Minibinder designs against a bacterial methylated-DNA--protein-cysteine methyltransferase

The target was a bacterial methylated-DNA--protein-cysteine methyltransferase, a DNA repair protein. Its site spanned an N-terminal helix, several loops, a later helix and the C-terminal tail.

Target sequence: MDPLAEQLARELSEWFAGARRDFDLPLALRGTPFQRSVWEALRAIPYGAVQSYGELAKSLGKPDAVRAVGAANGRNPVSIVVPCHRVIGANGSLTGYAGGLERKRFLLALEQGQAPEAQGELFG

Starting binder, 65 residues: SKYDPVDLAVRAVKILARKIAKIKDKKEALKRLSNLKNLVKVRMNEQKGMKEALKYVDEVEKRIQ

Here is the predicted structure of the unmutated complex.
């Protein structure tokens, strides 16, 4: 019996189908204090919304740490649950996403109701 | 540890792959496994445990082809 893994599997399926906007899963994220602050700030970005790397850095009280924020965003240990895909370039650019731009576009489109092939089906 | 986020993600991916494998429509099951592999690949370079998840999904895919 693996109730925590069953919870994550269920919540991911619900998220993919458009039925879940936030994750209830308890997580203990390991990293430097700075990395954890970035990851917690990512979790505050609402479903379907985005922030720039600069806006995220400013919200942390560290407006000149934009590259460090980007690096921490890229080291996110749990994709989707910690929504690193919701951070974009200042001009709307999707550059810098470790999983590739195609995957980032798909995740953003899904959250904005623009990926209908995913709704109602697991990953599909 | 069983509460580590990466280990948890690997276990959840295995659960999803097993559920997908039970879908009777093989074409649909293979489509969903491909999508699951794409999500796993997003984090593979930074999370060595995700290589295990990818291998598991590949094996499930081979069994139903």

All structures and changes in binding came from computation, not measurement. Each design was built on and compared with the best so far, called the working design.

Design 1. V6T and L8M altered the binder's first helix, where V6 grazed target P77 and L8 packed against target L4, A5 and L8. Predicted affinity was far lower, and both were dropped. No reliable pose emerged, leaving the cause unclear.

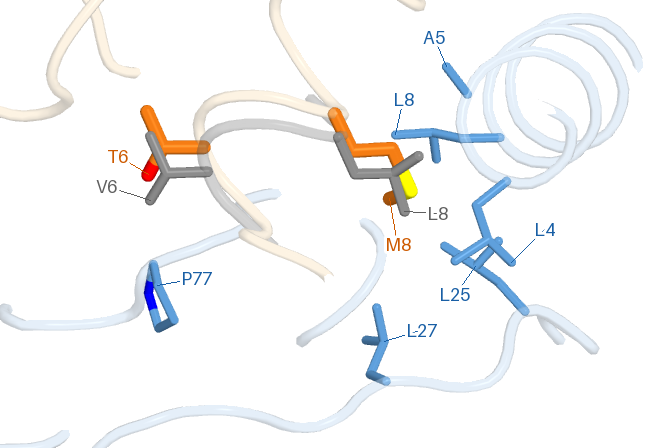
L8M and V6T near target L4, A5, L8 and P77, with old side chains gray, new ones orange and target residues blue. Throughout, dashed lines are the polar contacts of just the one model drawn; a bond that most other predictions lack is treated as absent in the text.

Design 2. R43L replaced a second-helix arginine that hydrogen-bonded to target N76 and S79, and N45P a loop residue without steady contact. The pair was predicted to boost binding and became the working design. L43 packed against target L12, V78 and I80 and made a backbone hydrogen bond with S79, while P45 met target A98. Leucine probably suited this nonpolar patch, though either mutation could have helped.

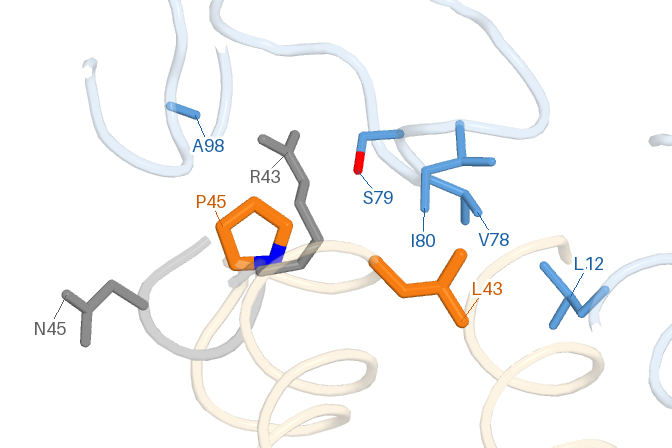
R43L and N45P with target L12, V78, S79, I80 and A98, the old binder overlaid on the new pose.

Design 3. Y3D changed a loop residue lying against target L4, P26 and A28. V42M changed a second-helix residue touching target I80, R103 and L107. Predicted affinity rose, and both were kept. D3 formed a salt bridge with target R30. M42 reached target F16, R103, F106 and L107, with a backbone hydrogen bond to Y97, plausibly because its longer, flexible chain filled more of this surface.

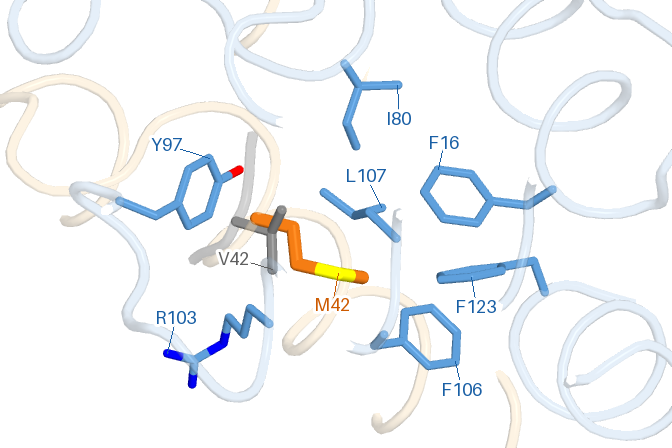
V42M among target F16, Y97, R103, F106 and L107.

Design 4. R11K and A12Q fell in the first helix, where R11 formed a salt bridge with target D2 and A12 sat against target L8 and A9. Predicted affinity fell sharply, and neither was kept. The pose was uncertain, but glutamine may have been too large for a tight spot between helices.

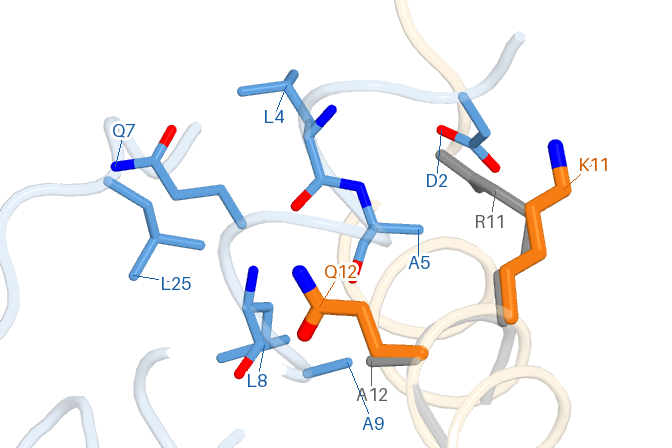
A12Q and R11K near target D2, L8 and A9, the variant overlaid on the earlier pose.

Design 5. S1D replaced the terminal serine, hydrogen-bonded to target R30, and E46V a loop glutamate that brushed target A98. This design was predicted to bind much worse and was discarded. D1 made a salt bridge with target R30 and V46 grazed target S79, which did not explain the loss.

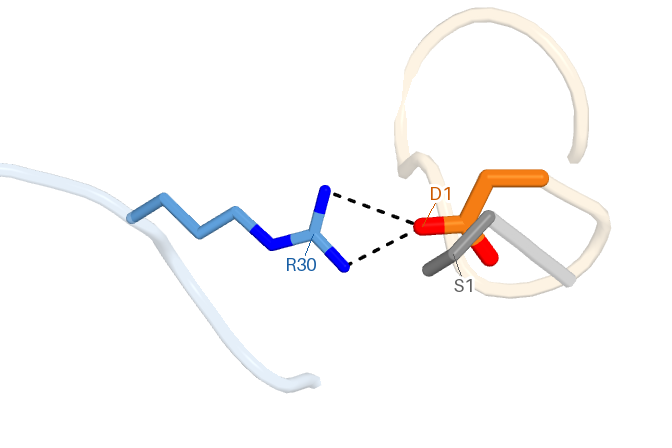
S1D beside target R30.

Design 6. L8D and L43A replaced two binder leucines, the first against target L4, A5 and L8, the second against target L12, V78 and I80. They were predicted to diminish binding greatly and were dropped. No dependable pose was found, but both removed nonpolar bulk from likely anchor points.

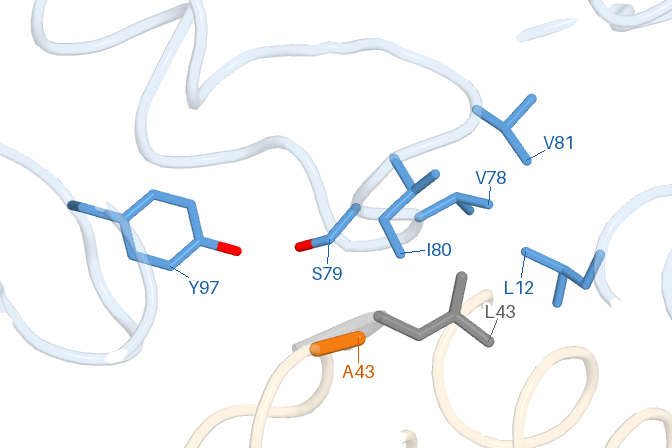
L43A with target L12, V78, S79 and I80.

Design 7. D4Y changed a loop residue just within reach of target R30, and K31N a second-helix residue with no steady contact. Predicted affinity was lower, so the working design stood. Y4 only skimmed target L4, P26, A28 and R30, N31 made no steady contact, and binder P5 lost target A28. The tyrosine apparently found nowhere to settle.

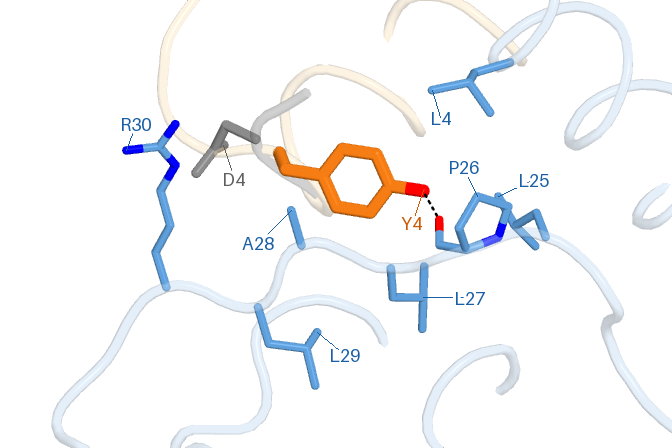
D4Y near target L4, P26, A28 and R30.

Design 8. A9W and L16V lay in the first helix, where binder A9 grazed target L8 and V78, and L16 touched target A9. Predicted affinity fell steeply, and both were set aside. W9 packed on target L12 and V78, and V16 on target A9, L122 and F123. Binder L43 lost target V78, suggesting that the large ring crowded its neighbors.

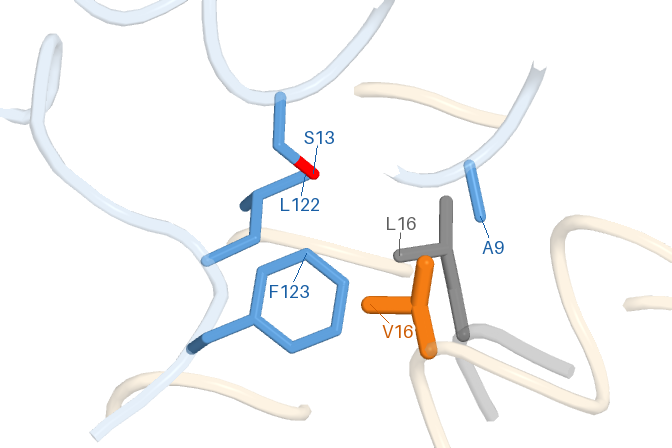
L16V with target A9, L122 and F123.

Design 9. A9Y enlarged the same lightly touching alanine, and L43T replaced the leucine on target L12, V78 and I80. The design was predicted to bind far worse and was not kept. Y9 met target L8, L12 and V78, T43 met target W15 and I80, and binder M42 lost target R103 and L107. The ring may have displaced the second helix, or threonine may have filled leucine's place poorly.

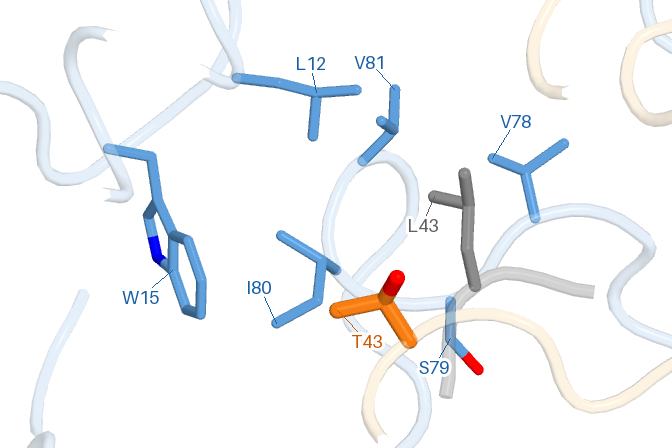
L43T among target L12, W15, V78 and I80.

Design 10. K31E reversed a charge with no steady target contact, and M42D replaced the methionine on target F16, R103, F106 and L107. Predicted affinity fell, and neither was retained. E31 stayed clear of the target. D42 formed a salt bridge with target R103 but lost the other contacts, probably a poor exchange for nonpolar packing.

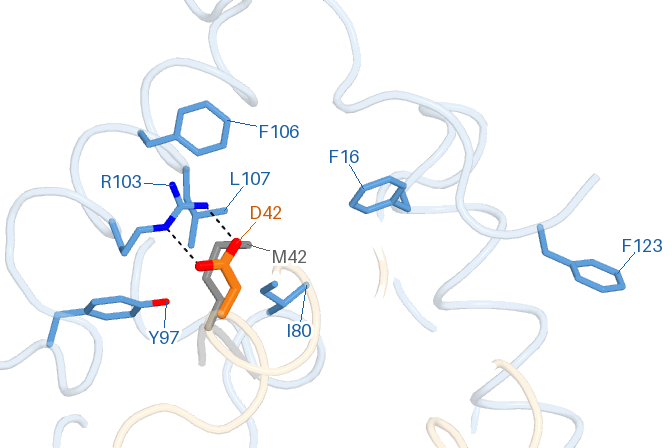
M42D with target F16, R103, F106 and L107.

Design 11. P5I changed a first-helix proline on target A28 and L29, and L43E the leucine on target L12, V78 and I80. Predicted affinity was much lower, and both were dropped. I5 touched target L27, L29, P77 and V78. E43 turned to target S79 and formed a salt bridge with R103, while binder M42 lost target F106 and L107. The charge seemed to cost packing at both positions.

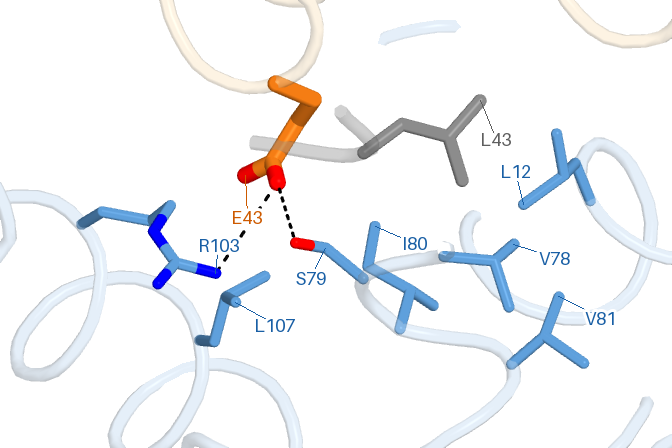
L43E with target L12, V78, S79, I80 and R103.

Design 12. M42T shortened the side chain spanning target F16, R103, F106 and L107, and E46V again replaced the glutamate near target A98. The pair was predicted to diminish binding and was discarded. T42 kept only target R103 and F106, V46 touched R103, and binder L43 lost target L12. Threonine probably lacked reach, although E46V had also appeared in the unfavorable design 5.

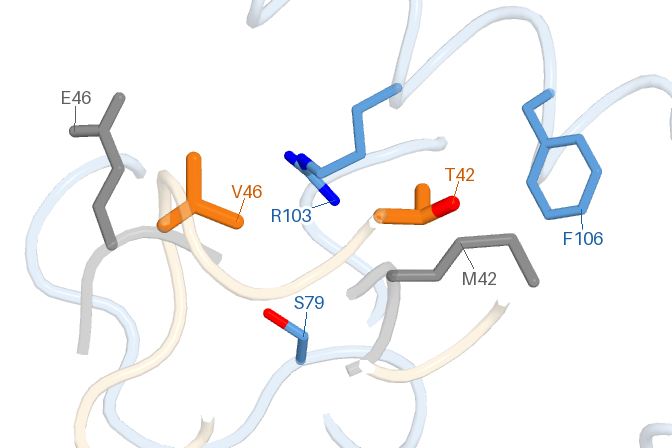
M42T and E46V with target S79, R103 and F106, the old binder overlaid on the new pose.

Design 13. L43I reshaped the side chain on target L12, V78 and I80, and P45M replaced the proline on target A98 and G99. The design was predicted to bind worse and was left behind. I43 lost target V78, while M45 added target S79 and Y97. Leucine's shape or proline's stiffening of the loop may have mattered more than extra contact.

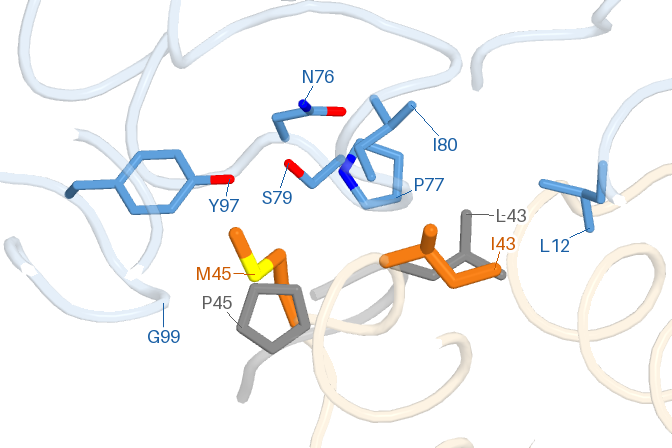
L43I and P45M with target L12, S79, I80, Y97 and G99.

Design 14. A9L enlarged the alanine near target L8 and V78. N35D changed a second-helix residue that touched target L122 and hydrogen-bonded to the E121 backbone. Predicted affinity was about the same, and the working design stayed. L9 packed on target L8 and V78, and D35 on target F16, while binder L43 lost V78. Gains and losses may have canceled.

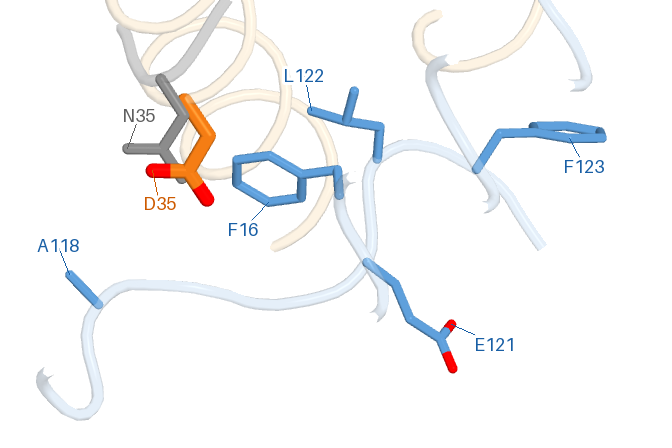
N35D near target F16, E121 and L122.

Design 15. N38I replaced a second-helix residue without steady contact, and M42I the methionine on target F16, R103, F106 and L107. Predicted affinity was lower, and neither was adopted. I38 found no steady partner. I42 gained target I80 but lost F16 and the hydrogen bond to Y97, suggesting that nonpolar character alone did not replace methionine's reach.

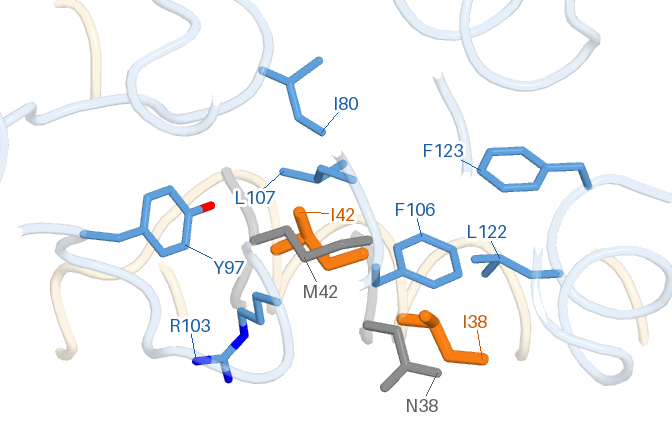
M42I and N38I near target I80, Y97, R103, F106 and L107.

Design 16. I15T changed a first-helix residue on target A5, E6 and A9, and Q47T a loop residue brushing target N76 and P77. Predicted affinity hardly moved, and neither was carried forward. T15 kept only target A9, T47 lost contact, and binder A12 gained target A5. The lost contacts probably contributed little.

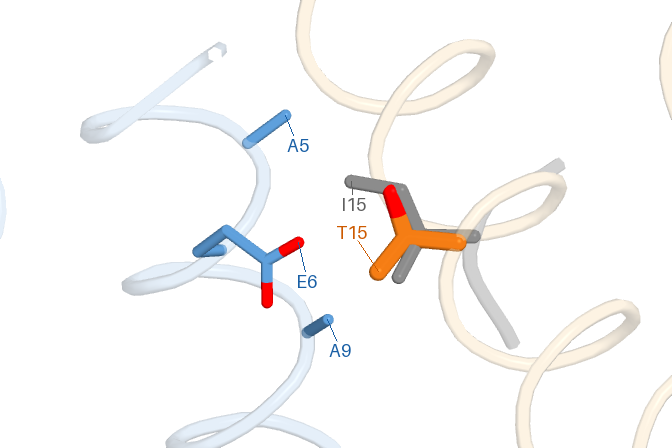
I15T with target A5, E6 and A9.

Design 17. L8V shortened the binder leucine on target L4, A5 and L8, and L39F enlarged a second-helix residue on target F16. Predicted affinity fell, and both were dropped. V8 lost target A5, F39 spread over target L12, W15, F16, I80 and F123, and binder K19 lost its salt bridge with target E6. The ring may have shifted the helices despite touching more.

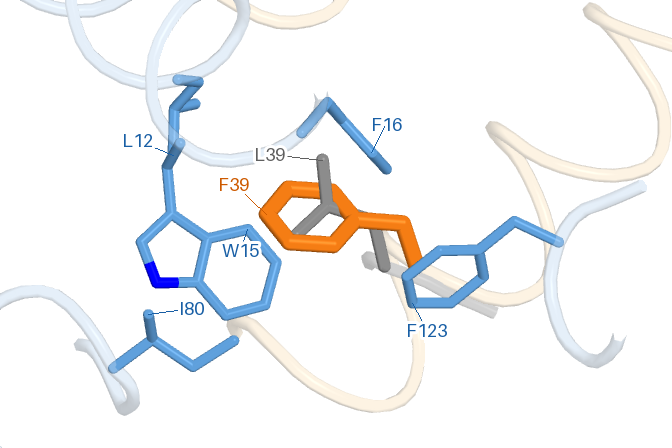
L39F among target L12, W15, F16, I80 and F123.

Design 18. L8I changed that same leucine on target L4, A5 and L8, and N38D the asparagine without steady contact. The design was predicted to bind better and became the working design. I8 touched only target L4, and D38 lay at the edge of target R103. Binder P5 gained target L27, A12 gained target A5, and R32 formed a salt bridge with target E121. Slight reseating or charge attraction to R103 could explain the gain.

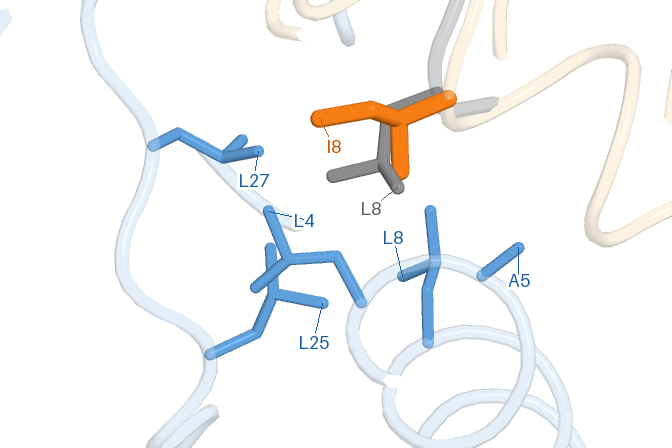
L8I near target L4, A5, L8 and L27.

Design 18 was the best overall, with a confidently modelled interface and far higher predicted affinity than the start. It carried Y3D, L8I, N38D, V42M, R43L and N45P.

Final binder: SKDDPVDIAVRAVKILARKIAKIKDKKEALKRLSNLKDLVKMLMPEQKGMKEALKYVDEVEKRIQ

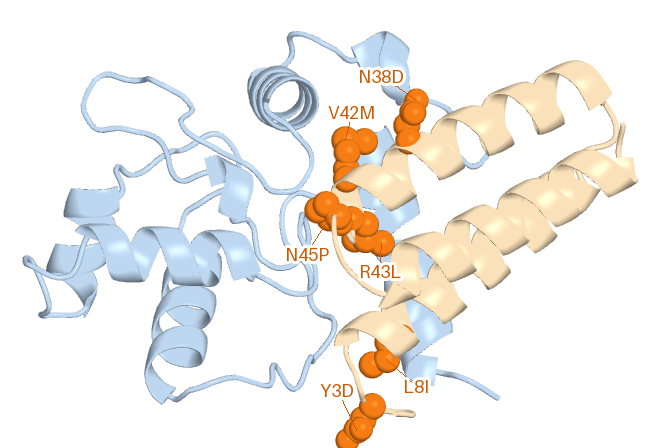
The final complex, with the target pale blue, the binder pale orange and side chains changed from the start as orange spheres.

Because mutations came in pairs, preferences at single positions remained inferences. The predictions favored a nonpolar core: leucine at binder position 43 against target L12 and V78, and methionine at 42 across target F16, R103, F106 and L107, with proline at 45 on target A98 and G99. Along the target's N-terminal helix, they favored isoleucine or leucine at binder position 8 and alanine at 12. Charges suited the rim, with binder R11 at target D2, R32 at target E121 and perhaps D38 near target R103.

The predictions argued against short, polar or beta-branched replacements at binder positions 42 and 43, even acids that paired with target R103, and against aromatic rings at 9 and possibly 39. Extra contacts often failed to raise predicted affinity when existing packing was lost.